The target is the bacterial response regulator Rcp1: MTTPTFDVHKTILIADDDADDRLFLNEALRHHQYTSQVKFVEDGEELMDYLTHKNGFSDQNAPQPSLILLDLNMPRKNGFQALAEIKSHPNLKRVPVVILSTSSSRDDVDRTYAMGVNSYMVKPSSFNRLTEMIGSLKNYWLETVQLPH

The starting design is a 74-residue minibinder: SAEERFRLLLGVFERNLAELPQLIEDYRAGREQKGKLVTFDDVVKKRQKIVRLFEGNEDIFPEPYRRAIRKLLQ

Backbone model:
């Protein structure tokens, strides 16, 4: 008996410690009439709690994401630490991770790719450019490529 | 939706700008915000955020206002 195919839940999990950046990202997603579920966490510790269902997170309120947008500069557990934990975790390493950071540093880009990140996007300061970038992200990651279960 | 985005951007910018003087005062006095000691890095990061918000979106500000903001943020 083959396992039935289920509709893929396309939850985007965004880890970013800046409330204004989360507000701008949500508005950019709304502009593109995004219908997938979007979840926010505020630092690397909360991100890992979400992914491992600890400290108030459960199957019900923390569905496994199809895509993670990860800021590098976060308190407690930064984006590098979180990326390393995700990519070393047997059940989480298959989840695509895209860095969305203000850093355009070559070292940060090279380091995160060496750690197995799927893509690196530099967060523009212009809201109009951010909206355009979110459109590109949606088109590629949510509408063009196949994502793992 | 363009008007809504303008109000959003302006509101965020004005709030951060209004918060900076109190943050500086709290740093100088050794006070906490949200249960954490305010550091010099917090002040620098807030200032850098305000600069980023302004410079990334200058087209929403009238020219005399832009000039005053640039001078203030130098």
């Amino acid at each position: 008996m083959t396992t039935p195919t289920f509709d893929v839940h396309k939850t985007i999990l965004i880890a970013d410690d800046d409330a204004d950046d989360r507000l701008f990202l949500n508005e950019a997603l709304r502009h593109h009439q995004y219908t997938s579920q979007v979840k926010f966490v505020e630092d690397g510790e909360e991100l890992m709690d979400y992914l491992t269902h600890k400290n108030g997170f459960s199957d019900q309120n923390a569905p496994q994401p199809s895509l993670i947008l990860l800021d590098l500069n976060m308190p407690r557990k930064n984006g590098f630490q979180a990326l390393a934990e995700i990519k070393s975790h047997p059940n989480l390493k298959r989840v695509p991770v895209v860095i969305l950071s203000t850093s355009s540093s070559r070292d940060d880009v090279d380091r995160t790719y060496a750690m197995g990140v799927n893509s690196y996007m530099v967060k523009p300061s212009s809201f109009n450019r951010l909206t355009e970038m979110i459109g590109s992200l949606k088109n590629y990651w949510l509408e063009t490529v196949q994502l793992p279960h | 939706s363009a008007e809504e985005r303008f109000r959003l951007l302006l509101g965020v910018f004005e709030r951060n700008l209004a918060e900076l003087p109190q943050l500086i005062e709290d740093y100088r006095a050794g006070r906490e915000q949200k249960g954490k000691l305010v550091t010099f890095d917090d002040v620098v990061k807030k200032r850098q955020k305000i600069v980023r918000l302004f410079e990334g979106n200058e087209d929403i500000f009238p020219e005399p206002y832009r000039r005053a903001i640039r001078k203030l943020l130098q």

The site on the target combines a hydrophobic patch (Leu23, Phe24, Phe127) with acidic residues (Asp18, Asp20, Asp21, Glu27) and the polar Ser125, Ser126 and Asn128. The binder covers the patch with Leu8, Leu9 and Val12 from helix 1 and Leu53 from helix 2. Its polar contacts come from Arg5, Arg15 and Asn16 on helix 1 and Lys49, Arg52 and Asn57 on helix 2. All structures and binding outcomes here are computed predictions, not measurements.

Q: Binder Arg52 forms a salt bridge with target Asp21 and rests against Ser125. Is R52K predicted to make the binder less effective?

A: No, far more effective, and the mutation is kept. Lys52 makes no lasting contact with the target, so the contacts do not explain the gain. Possibly the bulkier arginine keeps the rest of the interface from settling.

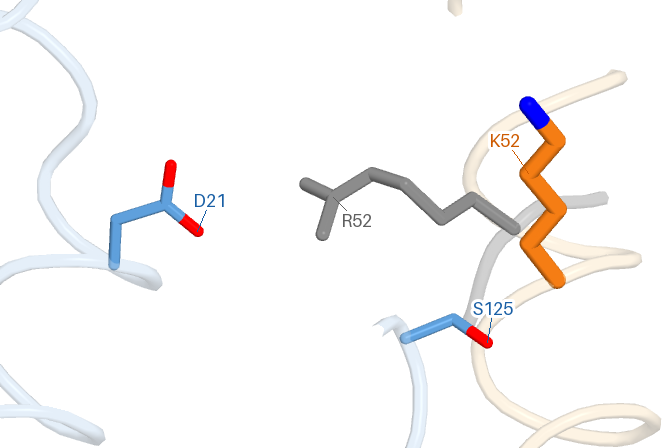
R52K beside target Asp21 and Ser125, with the old side chain gray, the new one orange and target residues blue. Throughout, dashed lines are the polar contacts of just the one model drawn; the text follows the consensus of the predictions, so the two can differ.

Q: Binder Leu8 now lies against target Leu23, Phe24, Glu27 and Phe127. Binder Arg15 pairs with target Asp20, and Lys49 with both Asp18 and Asp20. What is the predicted effect of L8F, R15A and K49R on binding?

A: Strongly negative. The variant cannot be placed reliably on the target. Alanine cannot form a salt bridge, and the two larger side chains may crowd the site, but their effects cannot be separated.

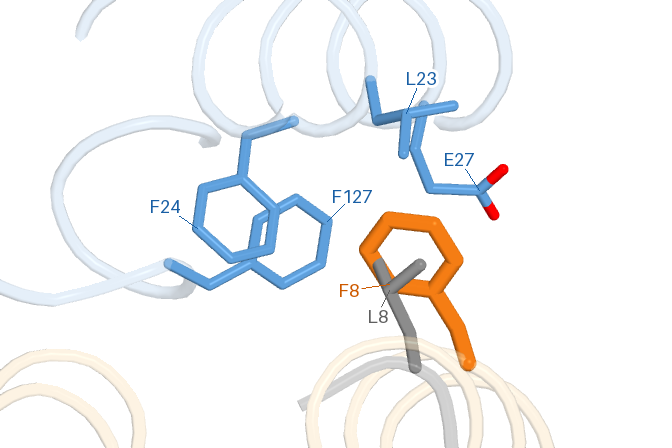
L8F among target Leu23, Phe24, Glu27 and Phe127.

Q: Binder Arg15 bridges to target Asp20. On helix 2, Gly56 grazes target Ser125 and Ser126, and Asp59 grazes Asn128. Do R15H, G56H and D59H improve predicted binding?

A: No, they are a regression. His56 lies against both serines and hydrogen-bonds to Ser125, but His15 and His59 hold no contact. Binder Asn57 loses its bond to the Ser125 backbone, and binder Glu4 ends up near the like-charged target Glu27. These costs probably outweigh the new contacts.

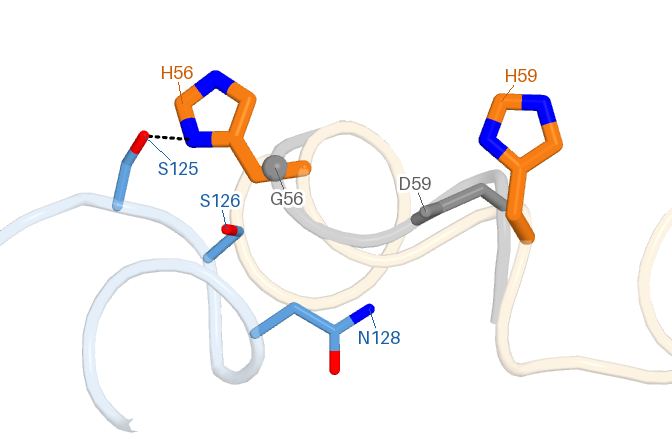
G56H and D59H with target Ser125, Ser126 and Asn128.

Q: Binder Leu8 touches target Leu23, Phe24, Glu27 and Phe127. In predicted binding, is L8I an improvement or a regression over the best design so far?

A: Neither; it performs on par, and leucine stays. Ile8 keeps all those partners but Leu23. Elsewhere, binder Arg5 gains a hydrogen bond to target His31, binder Leu9 leaves Phe127, and binder Glu4 nears Glu27. A hydrophobic residue of the same size seems to be tolerated.

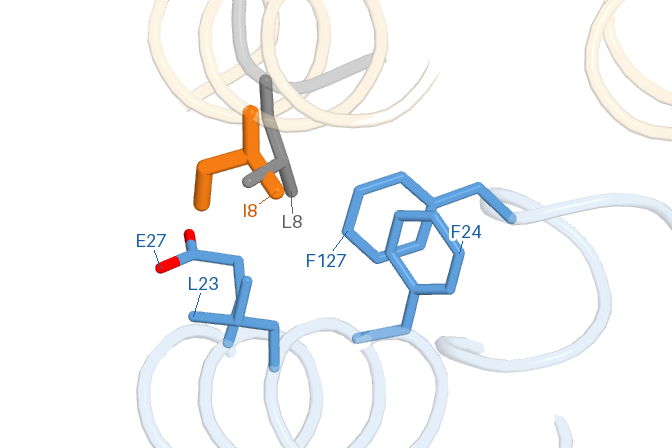
L8I against target Leu23, Phe24, Glu27 and Phe127.

Q: Binder Arg5 leans on target Phe127 and hydrogen-bonds to Asn128, while binder Leu10 (helix 1) and Glu32 (a loop) have no regular target partner. Are R5K, L10Y and E32R expected to make binding less effective?

A: No, more effective, and all three join R52K in the best design so far. Lys5 makes the same contacts as arginine, and neither Tyr10 nor Arg32 engages the target. The added net positive charge may suit an acidic site, but no single mutation can be credited.

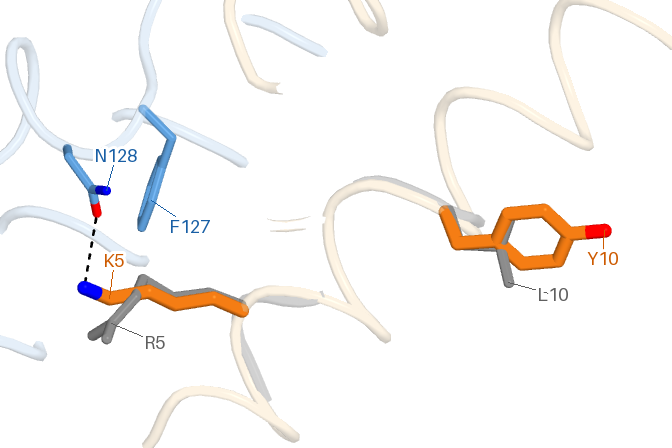
R5K and L10Y, shown with target Phe127 and Asn128.

Q: Binder Val12 sits against target Asp20 and Phe24, Arg15 pairs with Asp20, and Gly56 skims the two target serines. What do V12P, R15K and G56Y do to modelled binding?

A: The effect is strongly negative, and no dependable binding arrangement emerges. Proline lacks the backbone NH that a helix uses for hydrogen bonding, so it may distort helix 1, and tyrosine may not fit where glycine was.

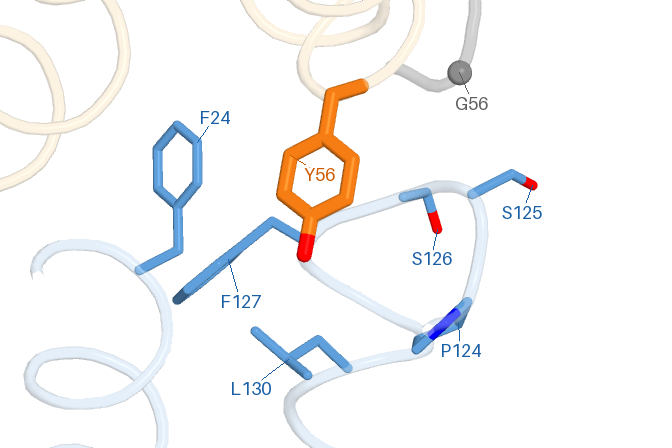
G56Y near target Phe24, Ser125, Ser126 and Phe127.

Q: Binder Glu55, on helix 2, has no persistent contact with the target. Does E55R represent an improvement in predicted binding?

A: No; it is neither better nor worse, and is not kept. Arg55 finds no partner either, which suggests that extra positive charge does not help just anywhere.

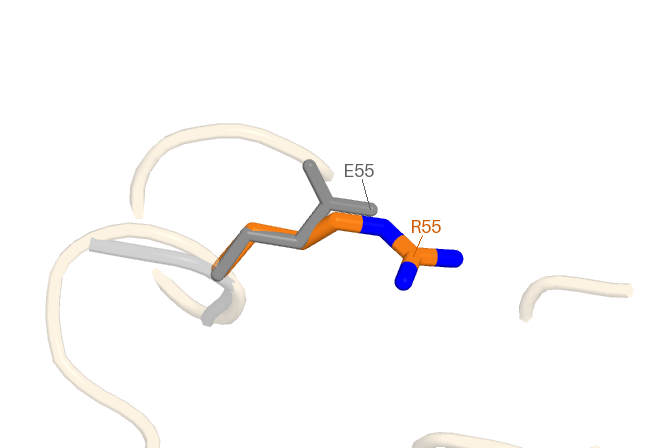
E55R, with no target residue close enough to draw.

Q: Binder Lys5 contacts target Phe127 and Asn128, Leu8 covers the hydrophobic patch, and Gly56 brushes the target serines. Is the K5R, L8R, G56Q variant a predicted improvement or regression?

A: A large regression, with no trustworthy placement on the target. Arginine at position 5 is compatible with the earlier modelled complexes, so suspicion falls more on the charge that Arg8 brings to the patch, although Gln56 may contribute.

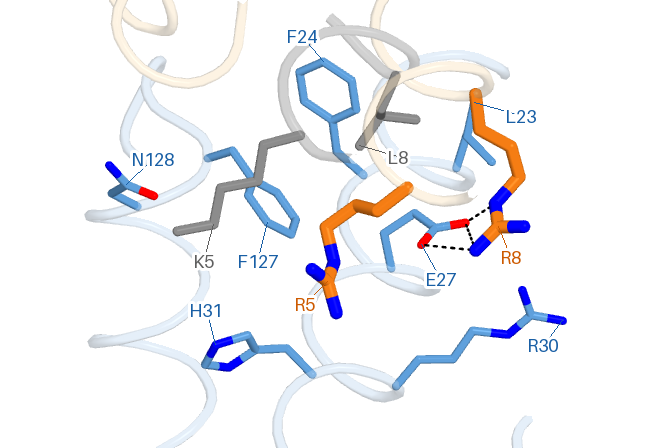
L8R and K5R with target residues including Phe24, Glu27, Phe127 and Asn128.

Q: Binder Leu8 and Val12 both touch target Phe24, and binder Asn57 hydrogen-bonds to the backbone of target Ser125 and Phe127. Are L8I, V12Y and N57T predicted to render the binder less effective?

A: Yes, far less, and its position on the target becomes uncertain. L8I alone is neutral, which points to the other two mutations or to the combination. Tyrosine may overfill the valine's space, and threonine may be too short to reach the target backbone.

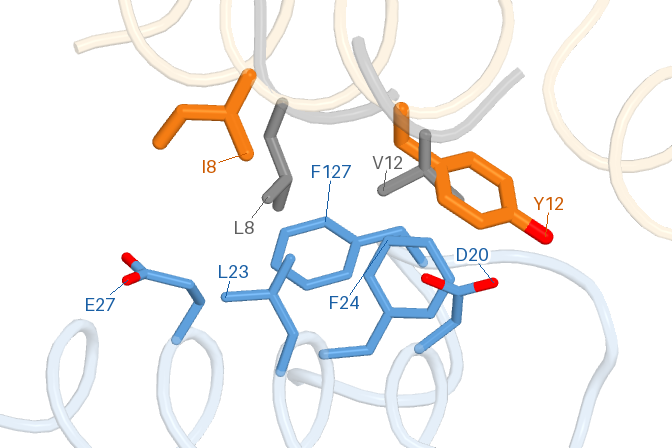
L8I and V12Y laid onto the earlier design's pose, beside target Asp20, Leu23, Phe24, Glu27 and Phe127.

Q: Binder Leu53 presses on target Phe24, whereas binder Gln48 (helix 2) and Tyr65 (helix 3) make no stable target contact. What is the computed effect of Q48R, L53F and Y65F on binding?

A: Strongly negative. Phe53 still meets Phe24, the other two remain unengaged, and binder Gly56 even gains a backbone hydrogen bond to target Ser126. The contacts leave this loss unexplained.

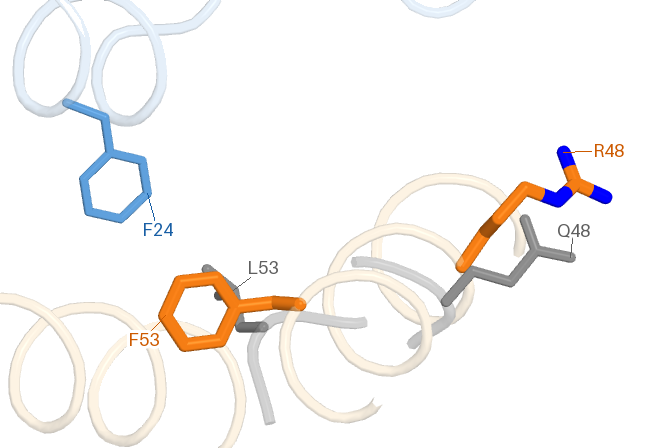
L53F and Q48R, shown with target Phe24.

Q: Binder Glu3, early in helix 1, has no consistent partner on the target. Does E3R improve modelled binding?

A: No; it comes out about the same, and glutamate stays. Arg3 also stays out of the interface, which is probably why reversing the charge matters so little.

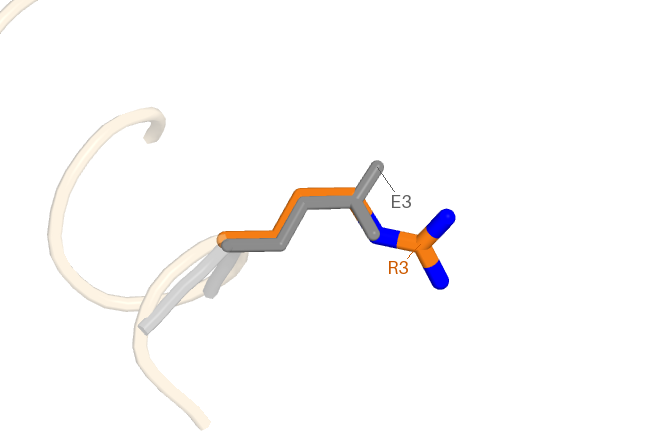
E3R, with no target residue within drawing range.

Q: Binder Leu8 and Leu9 both lie against target Phe24 and Phe127, and Arg15 pairs with target Asp20. For predicted binding, are L8M, L9D and R15D an improvement or a regression?

A: A large regression, without a convincing bound structure. Asp9 would put a charge against aromatic rings, and Asp15 would face another acid. Either could be responsible, and the part played by Met8 is unknown.

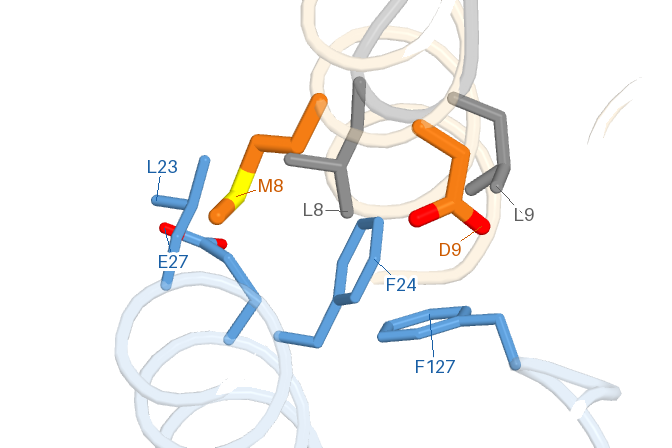
L8M and L9D laid onto the earlier design's pose, with target Leu23, Phe24, Glu27 and Phe127.

Q: Binder Asn57 bonds to the target backbone at Ser125 and Phe127. Binder Asp59 and Ile60 lightly touch target Asn128, and Ile60 also grazes Phe127. Are N57Y, D59N and I60S expected to weaken binding?

A: Yes, greatly. Tyr57 keeps the bond to Phe127 and lies against target Phe24, Ser126 and Phe127, but the Ser125 bond is gone, and Asn59 and Ser60 hold no contact. Added aromatic packing apparently cannot make up for what the three original residues provide.

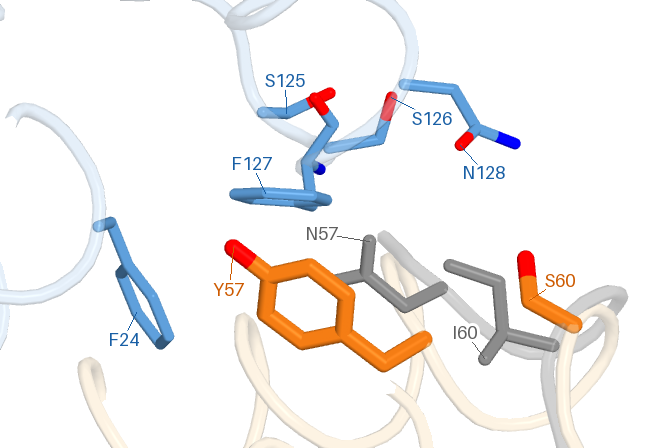
N57Y and I60S with target Phe24 and Ser125 through Asn128.

Q: Binder Leu8 sits on the hydrophobic patch, while Arg15 and Asn16 hold target Asp20 by a salt bridge and a hydrogen bond, respectively. What is the predicted effect of L8V, R15K and N16K?

A: Strongly negative. Val8 keeps the leucine's partners and Lys16 forms a salt bridge with Asp20, but Lys15 does not. Binder Lys49 also loses Asp20, and Leu9 loses target Phe127. The new bridge seems a poor substitute for the original network.

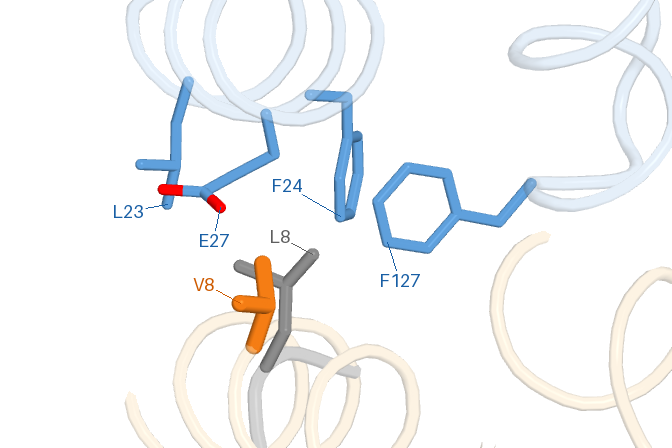
L8V facing target Leu23, Phe24, Glu27 and Phe127.

Q: Binder Leu8 and Leu9 cover target Phe24 and Phe127, and Ile60 just reaches target Phe127 and Asn128. Does the L8N, L9K, I60V variant improve computed binding?

A: No, it is a large regression, and no reliable complex is predicted. The likeliest cause is that a polar and a charged side chain replace the leucines that shield the target's rings from water.

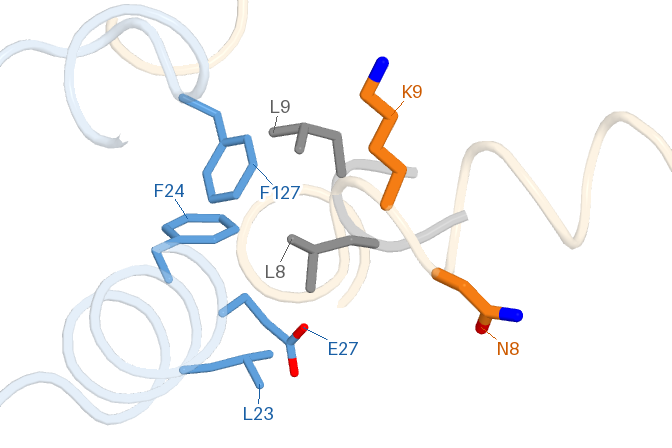
L8N and L9K laid onto the earlier design's pose, near target Leu23, Phe24, Glu27 and Phe127.

Q: Binder Leu53 contacts target Phe24. Is L53F on its own a predicted improvement or regression over the best design so far?

A: A regression, though a smaller one than with Q48R and Y65F added. Phe53 still touches Phe24, but binder Lys49 no longer packs against target Asp20. The larger ring may nudge helix 2 out of position.

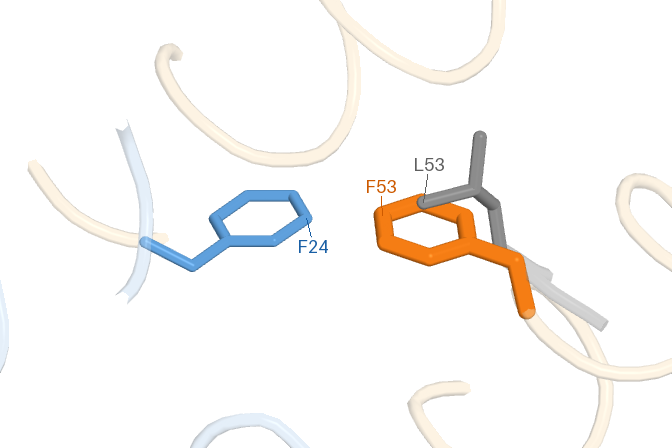
L53F next to target Phe24.

Q: Binder Ile60, on helix 2, makes glancing contact with target Phe127 and Asn128. Is I60L predicted to make the binder less effective?

A: No; it is about equally effective, and isoleucine stays. Leu60 grazes only Asn128. A conservative swap at the rim probably disturbs little.

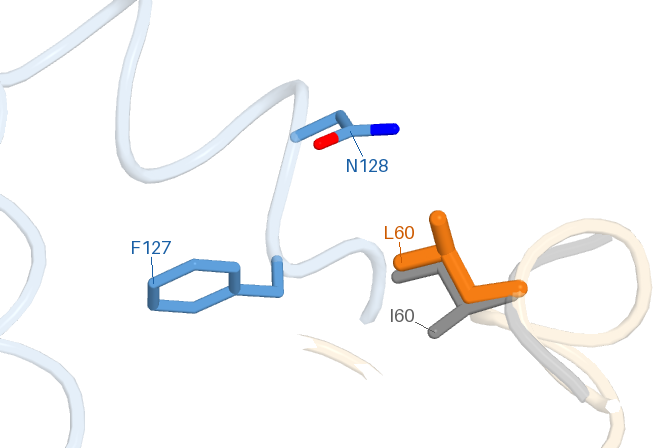
I60L beside target Phe127 and Asn128.

Q: Binder Lys5 contacts target Phe127 and Asn128, Val12 rests on target Asp20 and Phe24, and Asn16 hydrogen-bonds to Asp20. What is the modelled effect of K5H, V12Y and N16E on binding?

A: Strongly negative, leaving no well-defined binding mode. Glu16 would be expected to repel Asp20. Both variants carrying V12Y fare badly, which is consistent with crowding, though neither isolates that mutation.

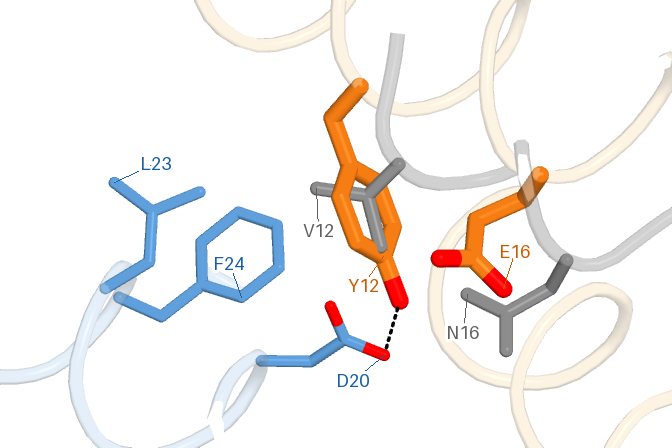
V12Y and N16E with target Asp20, Leu23 and Phe24.

Q: Binder Lys5 lies along target Phe127 and hydrogen-bonds to Asn128. Does K5F represent an improvement in predicted binding?

A: No, a regression. Phe5 touches target His31 and Phe127 but cannot make the hydrogen bond. Binder Leu9 also leaves Phe127, and binder Glu4 nears target Glu27. Since those two shifts also occur in the neutral L8I variant, the lost bond or positive charge is the likelier cause.

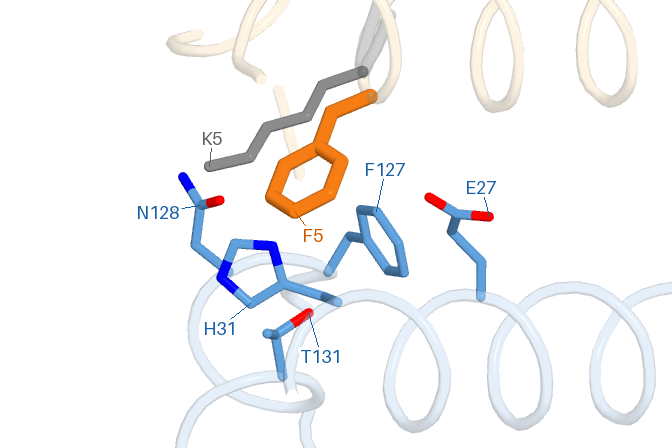
K5F among target Glu27, His31, Phe127, Asn128 and Thr131.

The best design overall carries R5K, L10Y, E32R and R52K, and is predicted to bind far better than the start, with a confidently modelled interface: SAEEKFRLLYGVFERNLAELPQLIEDYRAGRRQKGKLVTFDDVVKKRQKIVKLFEGNEDIFPEPYRRAIRKLLQ

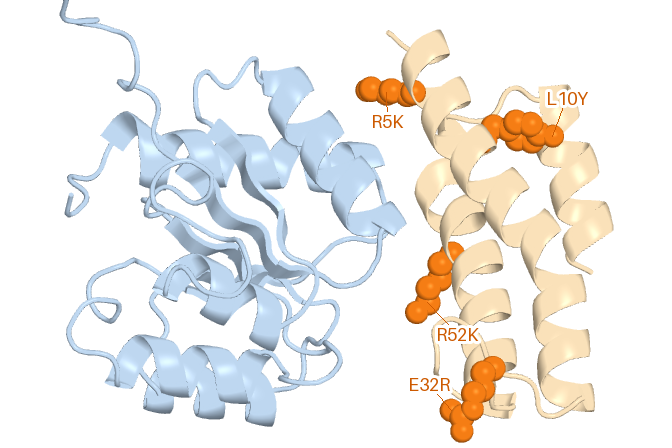
The final complex, with the target pale blue, the binder pale orange and the side chains that differ from the start as orange spheres.

Against this target, the predictions favor moderately sized aliphatic side chains over Leu23, Phe24 and Phe127: leucine or isoleucine at binder position 8, leucine at 9 and 53, and valine at 12. Around that core they favor binder Arg15, Asn16 and Lys49 converging on target Asp20, with Lys49 also reaching Asp18. Binder Asn57 bonds to the target backbone at Ser125 and Phe127, and position 5 suits a long, positive hydrogen-bond donor such as lysine that can meet both Phe127 and Asn128. At binder position 52, lysine is much preferred to arginine despite the lost salt bridge.

The predictions disfavor phenylalanine at binder positions 5 and 53. On the evidence of combined mutations only, they also argue against polar or charged residues at 8 and 9, proline or tyrosine at 12, acids facing target Asp20, and replacing Arg15 or Asn57. Charge reversals outside the interface, at binder positions 3 and 55, bring no predicted benefit.